The target is a DUF3024 domain-containing protein from Guyparkeria, or possibly one domain of it. The binder, an antibody Fv, sits on a site where helices, strands and loops meet.

Target sequence: MAWNELDRRRAERQVADFVESRRPPVALREQLDIGYRLDGREIELFEFRRSMRGHRIEEDFARLVYVMSRSVWKLYWKPSGARWRRYSPMPEAARLEALLQEIDEDPNACFFG

Starting Fv: VH: QVQLQESGPGLVKPSETLSLTCTVSGFSVSDANVHWVRQAPGKGLEWLGVIYRNGVTFYNTPFTSRLTISVDTSKNQFSLKLSSVTAADTAVYYCAREDEGEQYHWGQGTLVTVSS VL: EIVLTQSPDFQSVTPKEKVTITCRASQSVGSRLHWYQQKPDQSPKLLIKHASTLQSGIPSRFSGSGSGTDFTLTINSLEAEDAATYYCQQDYGWIYTFGQGTKLEIK

In silico complex, binder last:
């Protein structure tokens, strides 16, 4: 395993707690919600919402990747729905929670608009 | 020059549906988010909901069952419908443009009175 | 729901004086706190965005500061035209909320 199970569990707990704290009120989750996917050392955050035609749409808005050789998490964002770009204001941090806090506060309107 | 103008009947009977139009100019309806905000006489501002530039809507909790916000791109118009109104829905209604954290432009507002 | 509490609710002020209005959020909103001015029978007008960014066309006597839960709007050297109600507003939460307003009158 390129990444041990304890590290994976810690990362998942951190992102799950973040997502739960940031979700809209229960009554509004039919209209809009957020979630995460963890695959290996990569975390993607996504929004669920309904289109004008009522279709469910998932749109990824953040990607966090753990780089073992440097022991850092990298942060990417997806401008205009194109491809992932490095999040220049804070492209990496040693702690996942530091990047989650940056996403939460969203000082440059890159993640929540 | 960005402009927004609310219009509607002004008087609506209780239990009926309040229907308003926001006519816009100076921007494409696909370029900005449009919010609806109301203000009861002598009271503060209350956010009702938004229609995002991609057409997705999001409504404040008290209004999820009664509120519909929509857009007609061919007419450059946004619409608000609020069903089952009571006197508590008497307010000045505003539409406001938001371009993802850039500028906010408000309409002049239109008073809607709910009365028998 | 994020509650914004302004202080004071009302203030009568002499022209040319400094005015300070505060806004306290019930939870951290980072810097996602904005200030509006509303004159009688007019729509609200955005003064300051993201706690401290003065909007185009707004006089430099207006300034904002703060982050997290405590924010301040300052008017240096009040002008007669500044008589209005001032609102703070947050867009950190999914549901936007406004403070209850601060009415500012000229003595």
């Amino acid at each position: 395993m390129a990444w041990n199970e304890l590290d994976r569990r810690r990362a998942e707990r951190q992102v799950a707690d973040f997502v739960e704290s940031r979700r809209p009120p229960v009554a509004l989750r039919e209209q809009l919600d957020i979630g995460y996917r963890l695959d290996g050392r990569e975390i993607e955050l996504f929004e669920f919402r309904r289109s004008m035609r009522g279709h469910r749409i998932e749109e990824d808005f953040a990607r966090l990747v753990y780089v073992m050789s440097r022991s850092v998490w990298k942060l990417y964002w997806k401008p205009s729905g194109a491809r992932w770009r490095r999040y220049s204001p804070m492209p990496e941090a040693a702690r996942l929670e530091a990047l989650l806090q940056e996403i939460d506060e969203d000082p440059n309107a890159c993640f929540f608009g | 020059q960005v402009q927004l103008q609310e219009s509607g009947p002004g008087l609506v009977k209780p239990s009926e549906t309040l229907s308003l139009t926001c006519t816009v100019s100076g921007f494409s309806v696909s370029d900005a988010n449009v919010h609806w905000v109301r203000q009861a006489p002598g009271k503060g501002l209350e956010w009702l909901g938004v229609i995002y530039r991609n057409g997705v809507t999001f409504y404040n909790t008290p209004f999820t069952s009664r509120l519909t916000i929509s857009v007609d791109t061919s007419k450059n118009q946004f619409s608000l419908k609020l069903s089952s109104v009571t006197a508590a829905d008497t307010a000045v209604y505003y539409c406001a443009r938001e371009d993802e954290g850039e500028q906010y432009h408000w309409g002049q507002g239109t008073l809607v009175t709910v009365s028998s | 729901e994020i509650v914004l509490t302004q202080s004071p609710d009302f203030q009568s002020v002499t022209p040319k004086e400094k005015v300070t209005i505060t806004c306290r959020a019930s939870q951290s909103v980072g810097s996602r706190l904005h200030w509006y001015q509303q004159k009688p029978d007019q729509s609200p007008k955005l003064l300051i965005k993201h706690a401290s960014t003065l909007q185009s066309g707004i006089p430099s006597r207006f300034s904002g500061s703060g982050s997290g839960t405590d924010f301040t709007l300052t008017i240096n050297s009040l002008e007669a035209e500044d008589a209005a109600t001032y609102y703070c507003q947050q867009d950190y939460g999914w549901i936007y909320t406004f403070g209850q307003g601060t009415k500012l009158e000229i003595k």

All structures and effects on binding here are a prediction model's presumably reasonable guesses, not measurements. Residues are numbered sequentially along each chain, not by an antibody numbering scheme.

At the start, heavy F58 in CDR-H2 and light W94 and I95 in CDR-L3 cover a hydrophobic patch formed by target P24, L28, L32, I34 and F112. Around it, heavy V56 rests against target R49, heavy Y59 meets target Q31, and light Y92 hydrogen-bonds to target R22 and D104. Light R32 reaches the target backbone at D106 and G113.

The first mutant combines heavy V56T and light W94Y, and its predicted hold on the target is stronger. The threonine lies against target R49, as the valine did. The tyrosine keeps the packing with target P24, L32 and I34, gives up F112 and a hydrogen bond to the R22 backbone, and hydrogen-bonds to target E47 instead. The Fv shifts, and light I95 picks up target P25. Each edit adds a hydroxyl near a charged residue, which may suit the edge of the patch. Both are carried forward in the best design so far.

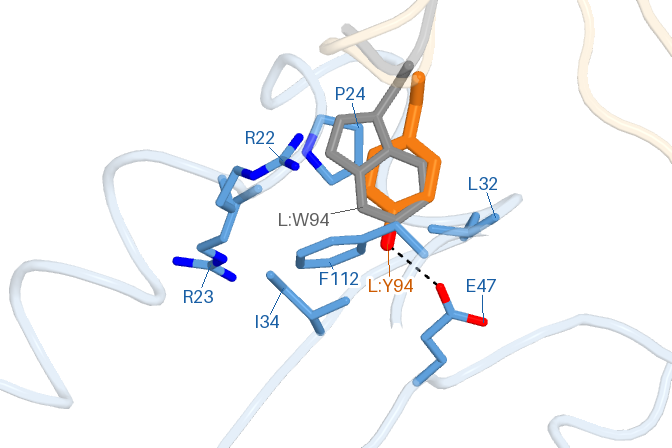
Light W94Y, with the old side chain in gray, the new one in orange, and target residues including P24, L32, E47 and F112 in blue. Throughout, dashed lines are the polar contacts of just the one model drawn; the text follows the consensus of the predictions, so the two can differ.

Under heavy A32S, heavy F58L and light G93T, predicted binding is roughly preserved. Heavy F58 spans target P24, L28, Q31 and L32, whereas the smaller leucine reaches only L28 and Q31, and light I95 loses target P25. Neither heavy S32 nor light T93 makes a lasting contact. Leucine may supply enough hydrophobic surface to get by, but the edits are not kept.

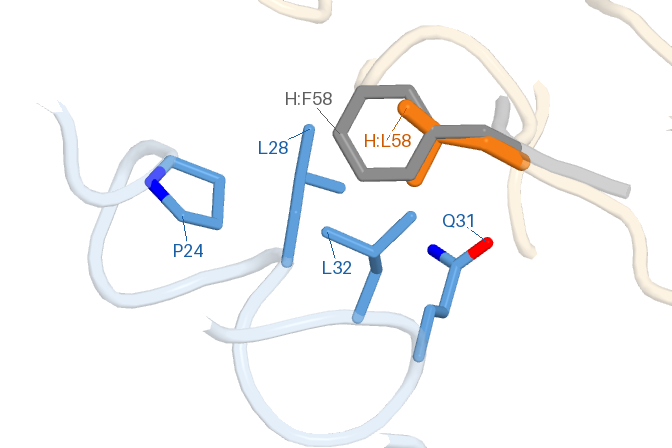
Heavy F58L beside target P24, L28, Q31 and L32.

In the mutant with heavy A32S, heavy Y52M and light G30S, modelled recognition of the target is far poorer, and no reliable binding pose emerges. Of the replaced residues, only heavy Y52 has steady contacts, lying against target L32 and R49. A flexible methionine may be a poor substitute for its flat ring. The mutant is dropped.

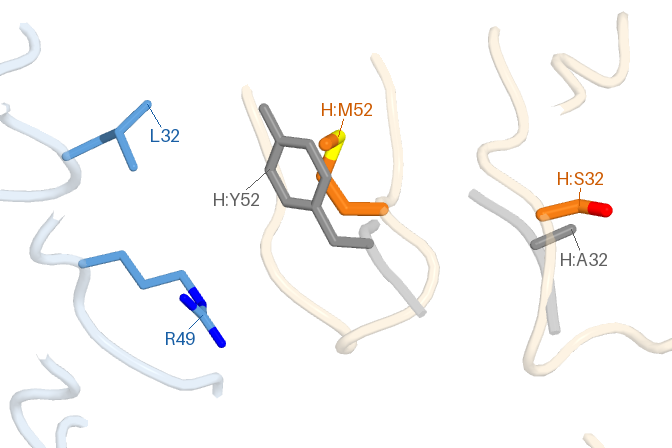
Heavy Y52M and A32S, shown with target L32 and R49.

With heavy N54H, light G30S and light S31K, the computed grip on the target tightens. Heavy N54 only grazes target R49 and E59, while histidine both packs against R49 and hydrogen-bonds to it, as a polar ring can. Heavy T56 gains a hydrogen bond to the target R50 backbone, though light Y94 loses target I34 and E47. Light S30 just brushes target E105 and light K31 has no steady partner, so the histidine is a plausible but unproven source of the gain. All three edits join the best design so far.

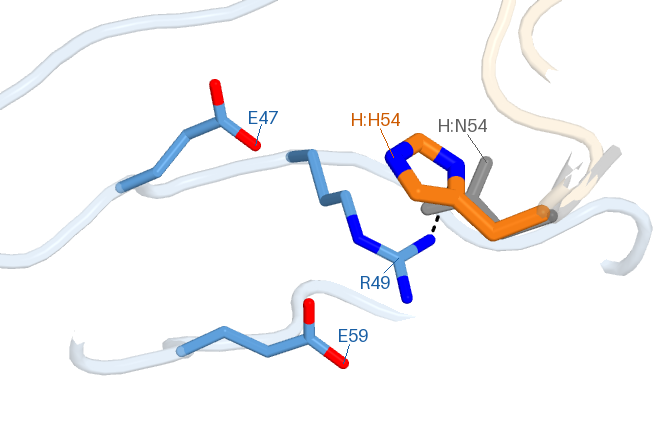
Heavy N54H beside target E47, R49 and E59.

Heavy F58Q, light Y92Q and light Y94W give a mutant whose predicted hold is far weaker. It cannot be placed with confidence, so only the old contacts offer clues. Heavy F58 and light Y94 share target P24 and L32, and light Y92 lies against target R22 and D104. Exchanging aromatic rings for polar, flexible glutamines probably removes much of that packing. The edits are discarded.

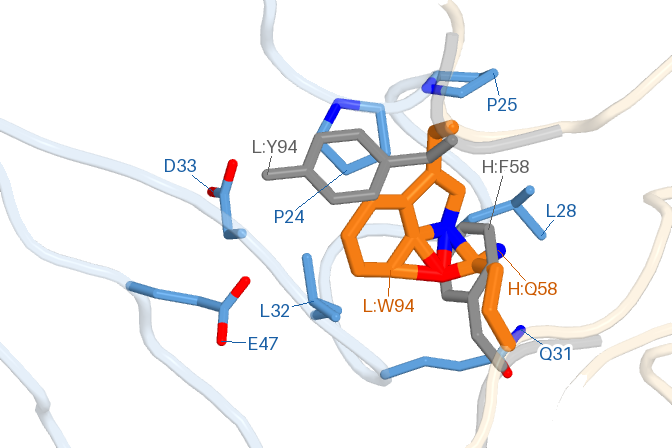
Light Y94W and heavy F58Q laid onto the earlier pose, near target P24, L28, Q31 and L32.

Under heavy Y59R, heavy E100A, light S30R and light G93T, binding is predicted to improve. Heavy R59 keeps its backbone hydrogen bond to target Q31 and adds side-chain hydrogen bonding and packing there. Light R30 forms a salt bridge with target D104 and rests against E105. Heavy A100 retains only a trace of the glutamate's contact with target A109, and light T93 makes no steady contact. The added positive charge plausibly suits the acidic target stretch from D104 to D106. All four edits enter the best design so far.

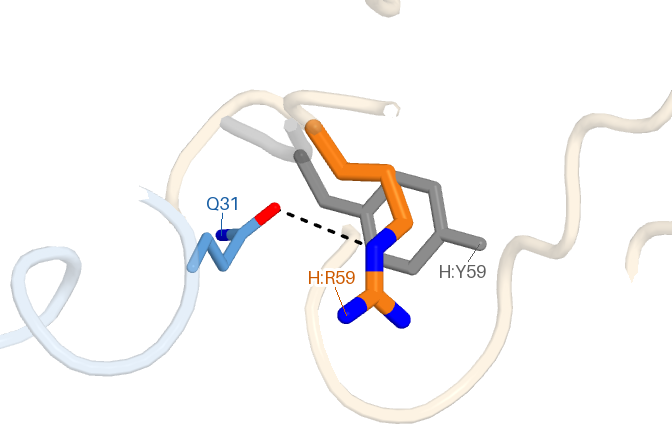
Heavy Y59R beside target Q31.

With heavy V34W, Y52F and R53K plus light R30S, predicted recognition is far poorer, and the placement is uncertain. Serine cannot replace the salt bridge from light R30 to target D104, although an earlier design docks with serine there. Heavy Y52, which lies against target L32, loses its hydroxyl, while heavy R53 has only a glancing contact with target G113 to lose. Heavy V34 has no steady target contact, so a bulky tryptophan may disturb the antibody itself. None of the edits is kept.

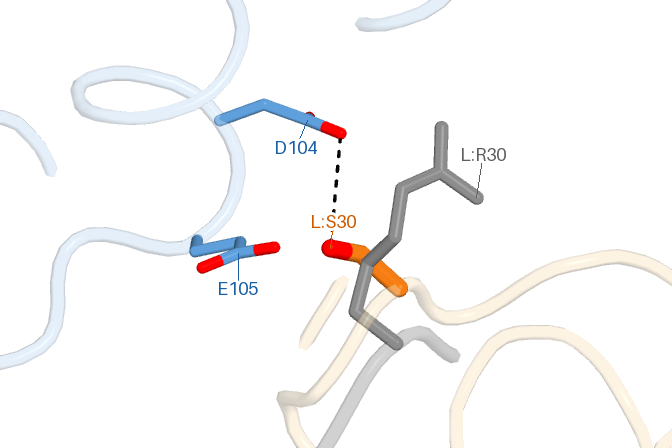
Light R30S beside target D104 and E105.

The mutant with heavy N33D, R53G, T56S and R59N has a modelled grip that loosens sharply, leaving no dependable pose. Heavy N33 and R53 only skim target G113, but heavy T56 engages target R49 and R50, and heavy R59 holds target Q31. Serine keeps the hydroxyl while losing a methyl group that may help it pack. The set also makes the Fv more negative, which could hurt near the acidic stretch. It is set aside.

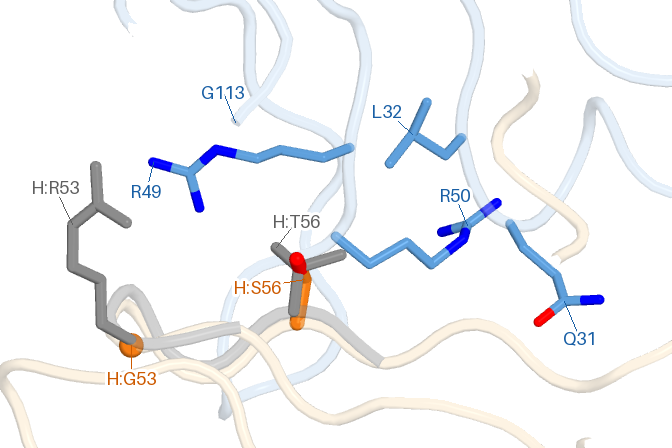
Heavy T56S and R53G laid onto the earlier pose, with target Q31, R49, R50 and G113.

In the mutant with heavy N33Q, Y52F and F58I plus light I95F, the computed hold is far weaker. Heavy I58 keeps only target L32 from the phenylalanine's footprint, and heavy F52 moves from target L32 to R49. Light F95 still covers target P25 and L28, and heavy Q33 has no steady partner. As the Fv shifts, heavy R53 pairs with target E59 and heavy H54 meets target M52 and I57, but contacts with target R49 and Q31 are lost. The new contacts apparently cannot repay those losses, and the mutant is dropped.

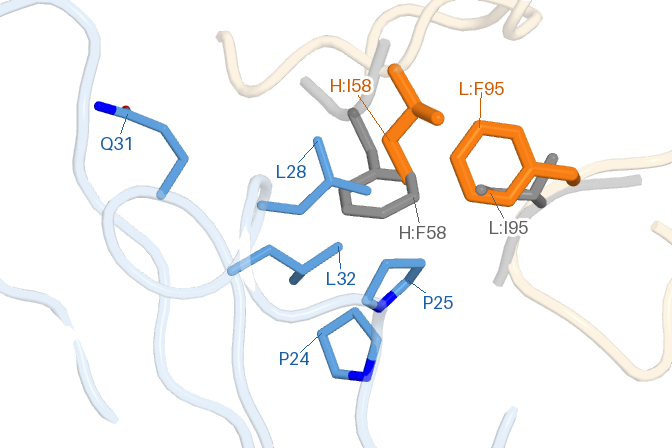
Heavy F58I and light I95F beside target P24, P25, L28, Q31 and L32.

Under heavy G55V, T56E and R59N plus light R32K, predicted binding is severely impaired. Glutamate might seem a natural partner for target R49, but in the shifted pose heavy E56 lies against target M52, while heavy V55 meets R49. Heavy N59 and F58 lose target Q31, and light I95 loses target L28. Light K32 gains a salt bridge with target D106, which seems too little to offset the displaced CDR-H2. The best design so far stands.

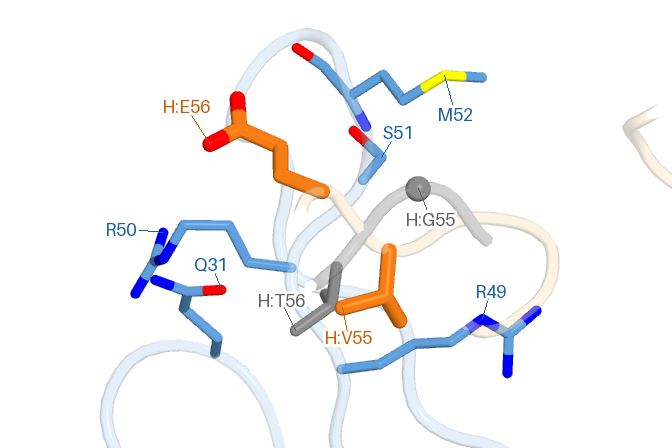
Heavy T56E and G55V near target R49, R50 and M52, with the old binder laid onto the new pose.

With heavy R59Y and light Y94W, the predicted grip neither tightens nor loosens appreciably. Heavy Y59 keeps just the backbone hydrogen bond to target Q31. Light W94 regains target I34, F112 and the R22 backbone, while heavy Y52 loses target L32. Either both exchanges matter little or their effects cancel. Neither is adopted.

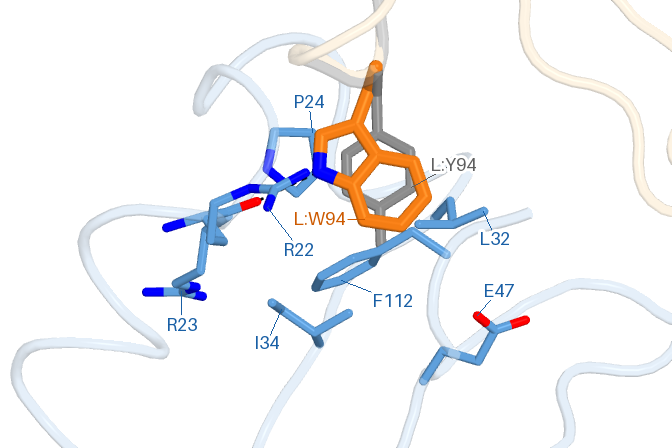
Light Y94W among target R22, P24, L32, I34 and F112.

In the mutant with heavy G55S, heavy R59S and light Y92D, computed recognition is far poorer, with no trustworthy pose. Aspartate removes the ring that lies against target R22 and D104 and would put a negative charge beside D104, a likely source of repulsion. Shortening heavy R59 at target Q31 may add to the cost, as may restricting the backbone at heavy G55, near target M52. The edits are discarded.

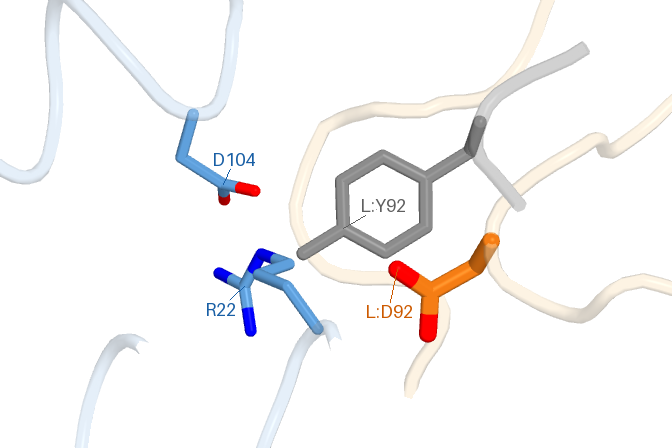
Light Y92D beside target R22 and D104.

Heavy N33L, heavy T56D and light Y92H leave the expected hold far weaker and the pose unresolved. Heavy N33 is marginal to the interface, but heavy T56 hydrogen-bonds to target R49 and R50, and light Y92 to target R22 and D104. Histidine lacks tyrosine's reach, and aspartate may fail to match threonine's fit despite a charge that complements R49. This mutant is not kept.

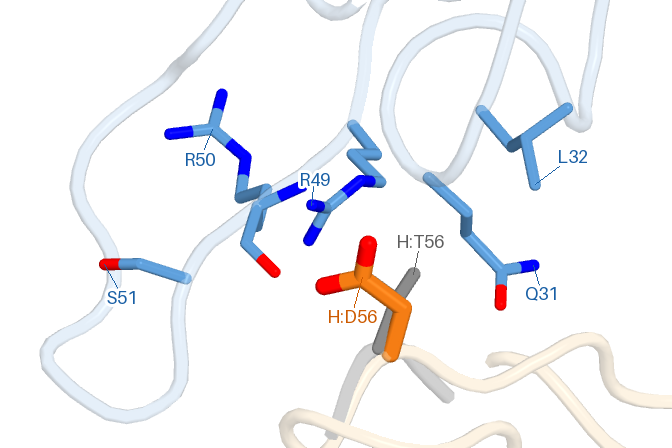
Heavy T56D laid onto the earlier pose, near target Q31, L32, R49 and R50.

Under heavy R59Y and A100D plus light R30Y and Y92K, modelled binding is greatly impaired, and the Fv finds no convincing position. The light edits replace the residues that engage target D104, and heavy D100 puts an acid back near target A109. Heavy R59Y is tolerated in an earlier mutant, so suspicion falls mainly on the other edits. Lysine's positive charge does not rescue the set, which is dropped.

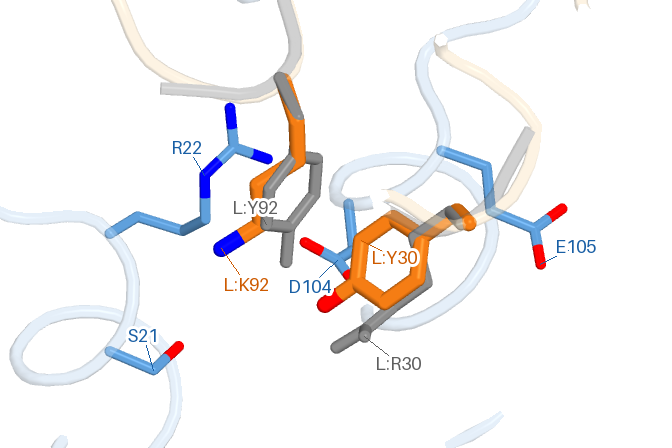
Light R30Y and Y92K laid onto the earlier pose, with target S21, R22, D104 and E105.

With heavy R59Y, heavy A100E and light R30G, predicted recognition is far poorer. Glycine removes the salt bridge to target D104, and the pose shifts so that heavy E100 meets target G113 and light R32 pairs with target D106. Meanwhile heavy Y59 and F58 lose target Q31, and heavy T56 loses its hydrogen bond to target R49. All three edits restore starting residues, which suggests that their replacements matter as a group. The best design so far is retained.

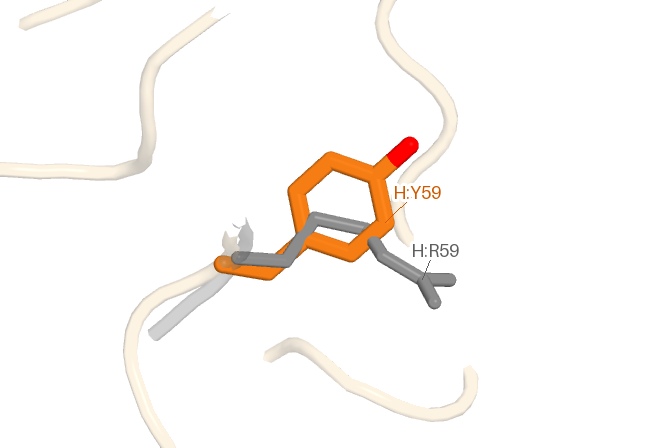
Heavy R59Y, with the old binder laid onto the new pose and no target residue close enough to draw.

For heavy Y52M with heavy T56Y, the computed grip loosens greatly, and no pose is credible. Methionine removes the ring resting on target L32, and tyrosine is probably too long to place its hydroxyl where threonine meets target R49 and R50. Both edits are dropped.

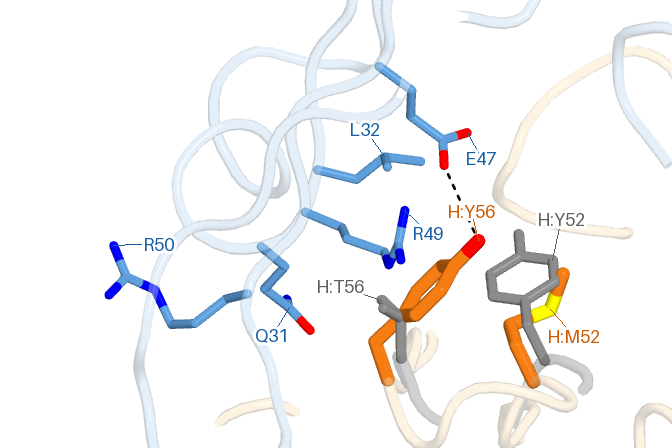
Heavy T56Y and Y52M, shown with target Q31, L32, E47, R49 and R50.

In the mutant with heavy T56I and light R30G, the predicted hold is far weaker, with no reliable pose. Isoleucine is branched like threonine but has no hydroxyl to offer target R49 or the R50 backbone, and glycine cannot reach target D104. Losing polar anchors on both chains at once probably explains the result. Neither edit is kept.

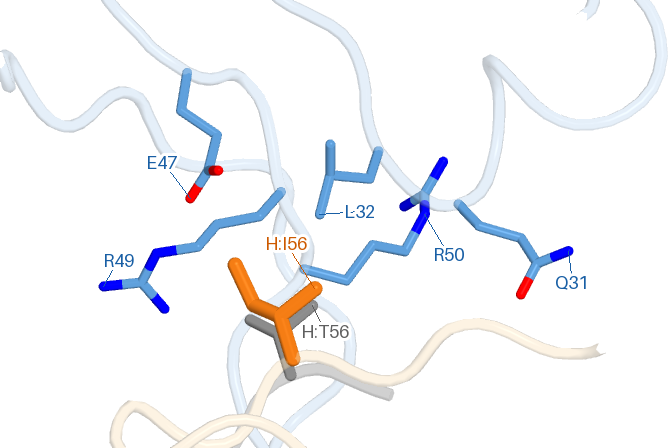
Heavy T56I laid onto the earlier pose, near target E47, R49 and R50.

Under heavy Y52H and T56V, predicted binding is severely impaired. Histidine leaves target L32 and only brushes R49. Valine, close to threonine in shape, still packs against target R49 but makes no hydrogen bond to it or to the R50 backbone. Heavy H54, F58 and R59 also lose contacts, and a regained bond from light Y94 to target E47 apparently does not compensate. The mutant is discarded.

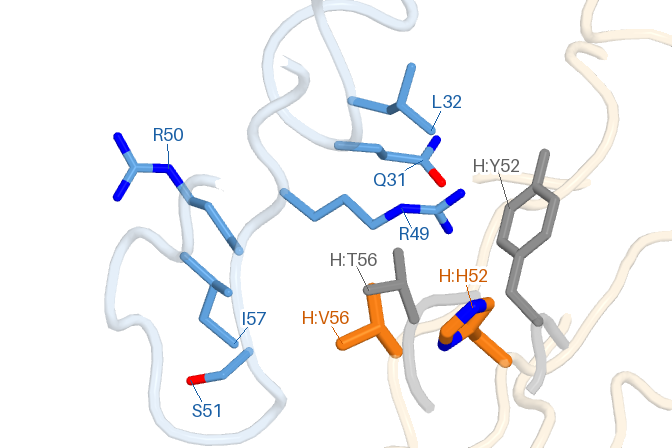
Heavy T56V and Y52H beside target Q31, L32, R49 and R50.

The best design overall carries heavy N54H, V56T, Y59R and E100A, with light G30R, S31K, G93T and W94Y. It is predicted to bind far better than the start, and its modelled interface is confident.

Final Fv: VH: QVQLQESGPGLVKPSETLSLTCTVSGFSVSDANVHWVRQAPGKGLEWLGVIYRHGTTFRNTPFTSRLTISVDTSKNQFSLKLSSVTAADTAVYYCAREDAGEQYHWGQGTLVTVSS VL: EIVLTQSPDFQSVTPKEKVTITCRASQSVRKRLHWYQQKPDQSPKLLIKHASTLQSGIPSRFSGSGSGTDFTLTINSLEAEDAATYYCQQDYTYIYTFGQGTKLEIK

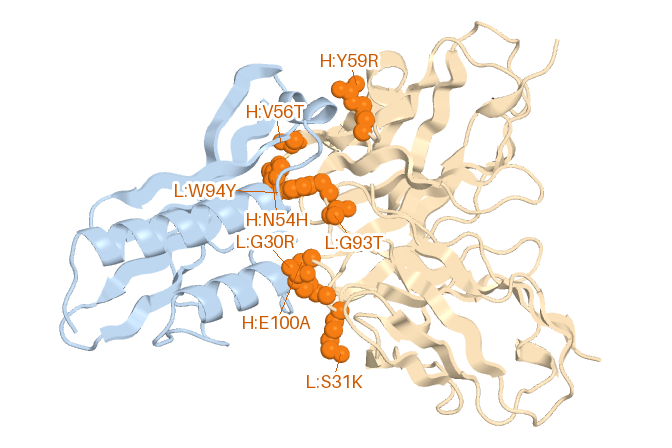
The final complex, with the target in pale blue, the binder in pale orange, and side chains that differ from the start as orange spheres.

The predictions favor hydrophobic cover for target P24, P25, L28 and L32, supplied by heavy Y52 and F58 and light Y94 and I95. Leucine at heavy 58 and tryptophan at light 94 are each tolerated in one combination. Around that core, they favor heavy H54 and the small hydroxyl side chain of heavy T56 at target R49 and R50, and a backbone hydrogen bond from heavy 59, as arginine or sometimes tyrosine, to target Q31. Light Y92 bridges target R22 and D104, while the positive light R30 and R32 face the target stretch from D104 to D106.

They disfavor replacing heavy Y52, heavy T56, light Y92 or light R30, and adding acidic residues at the interface. Every mutant that does so is predicted to bind far worse, although each carries other edits that may share the blame.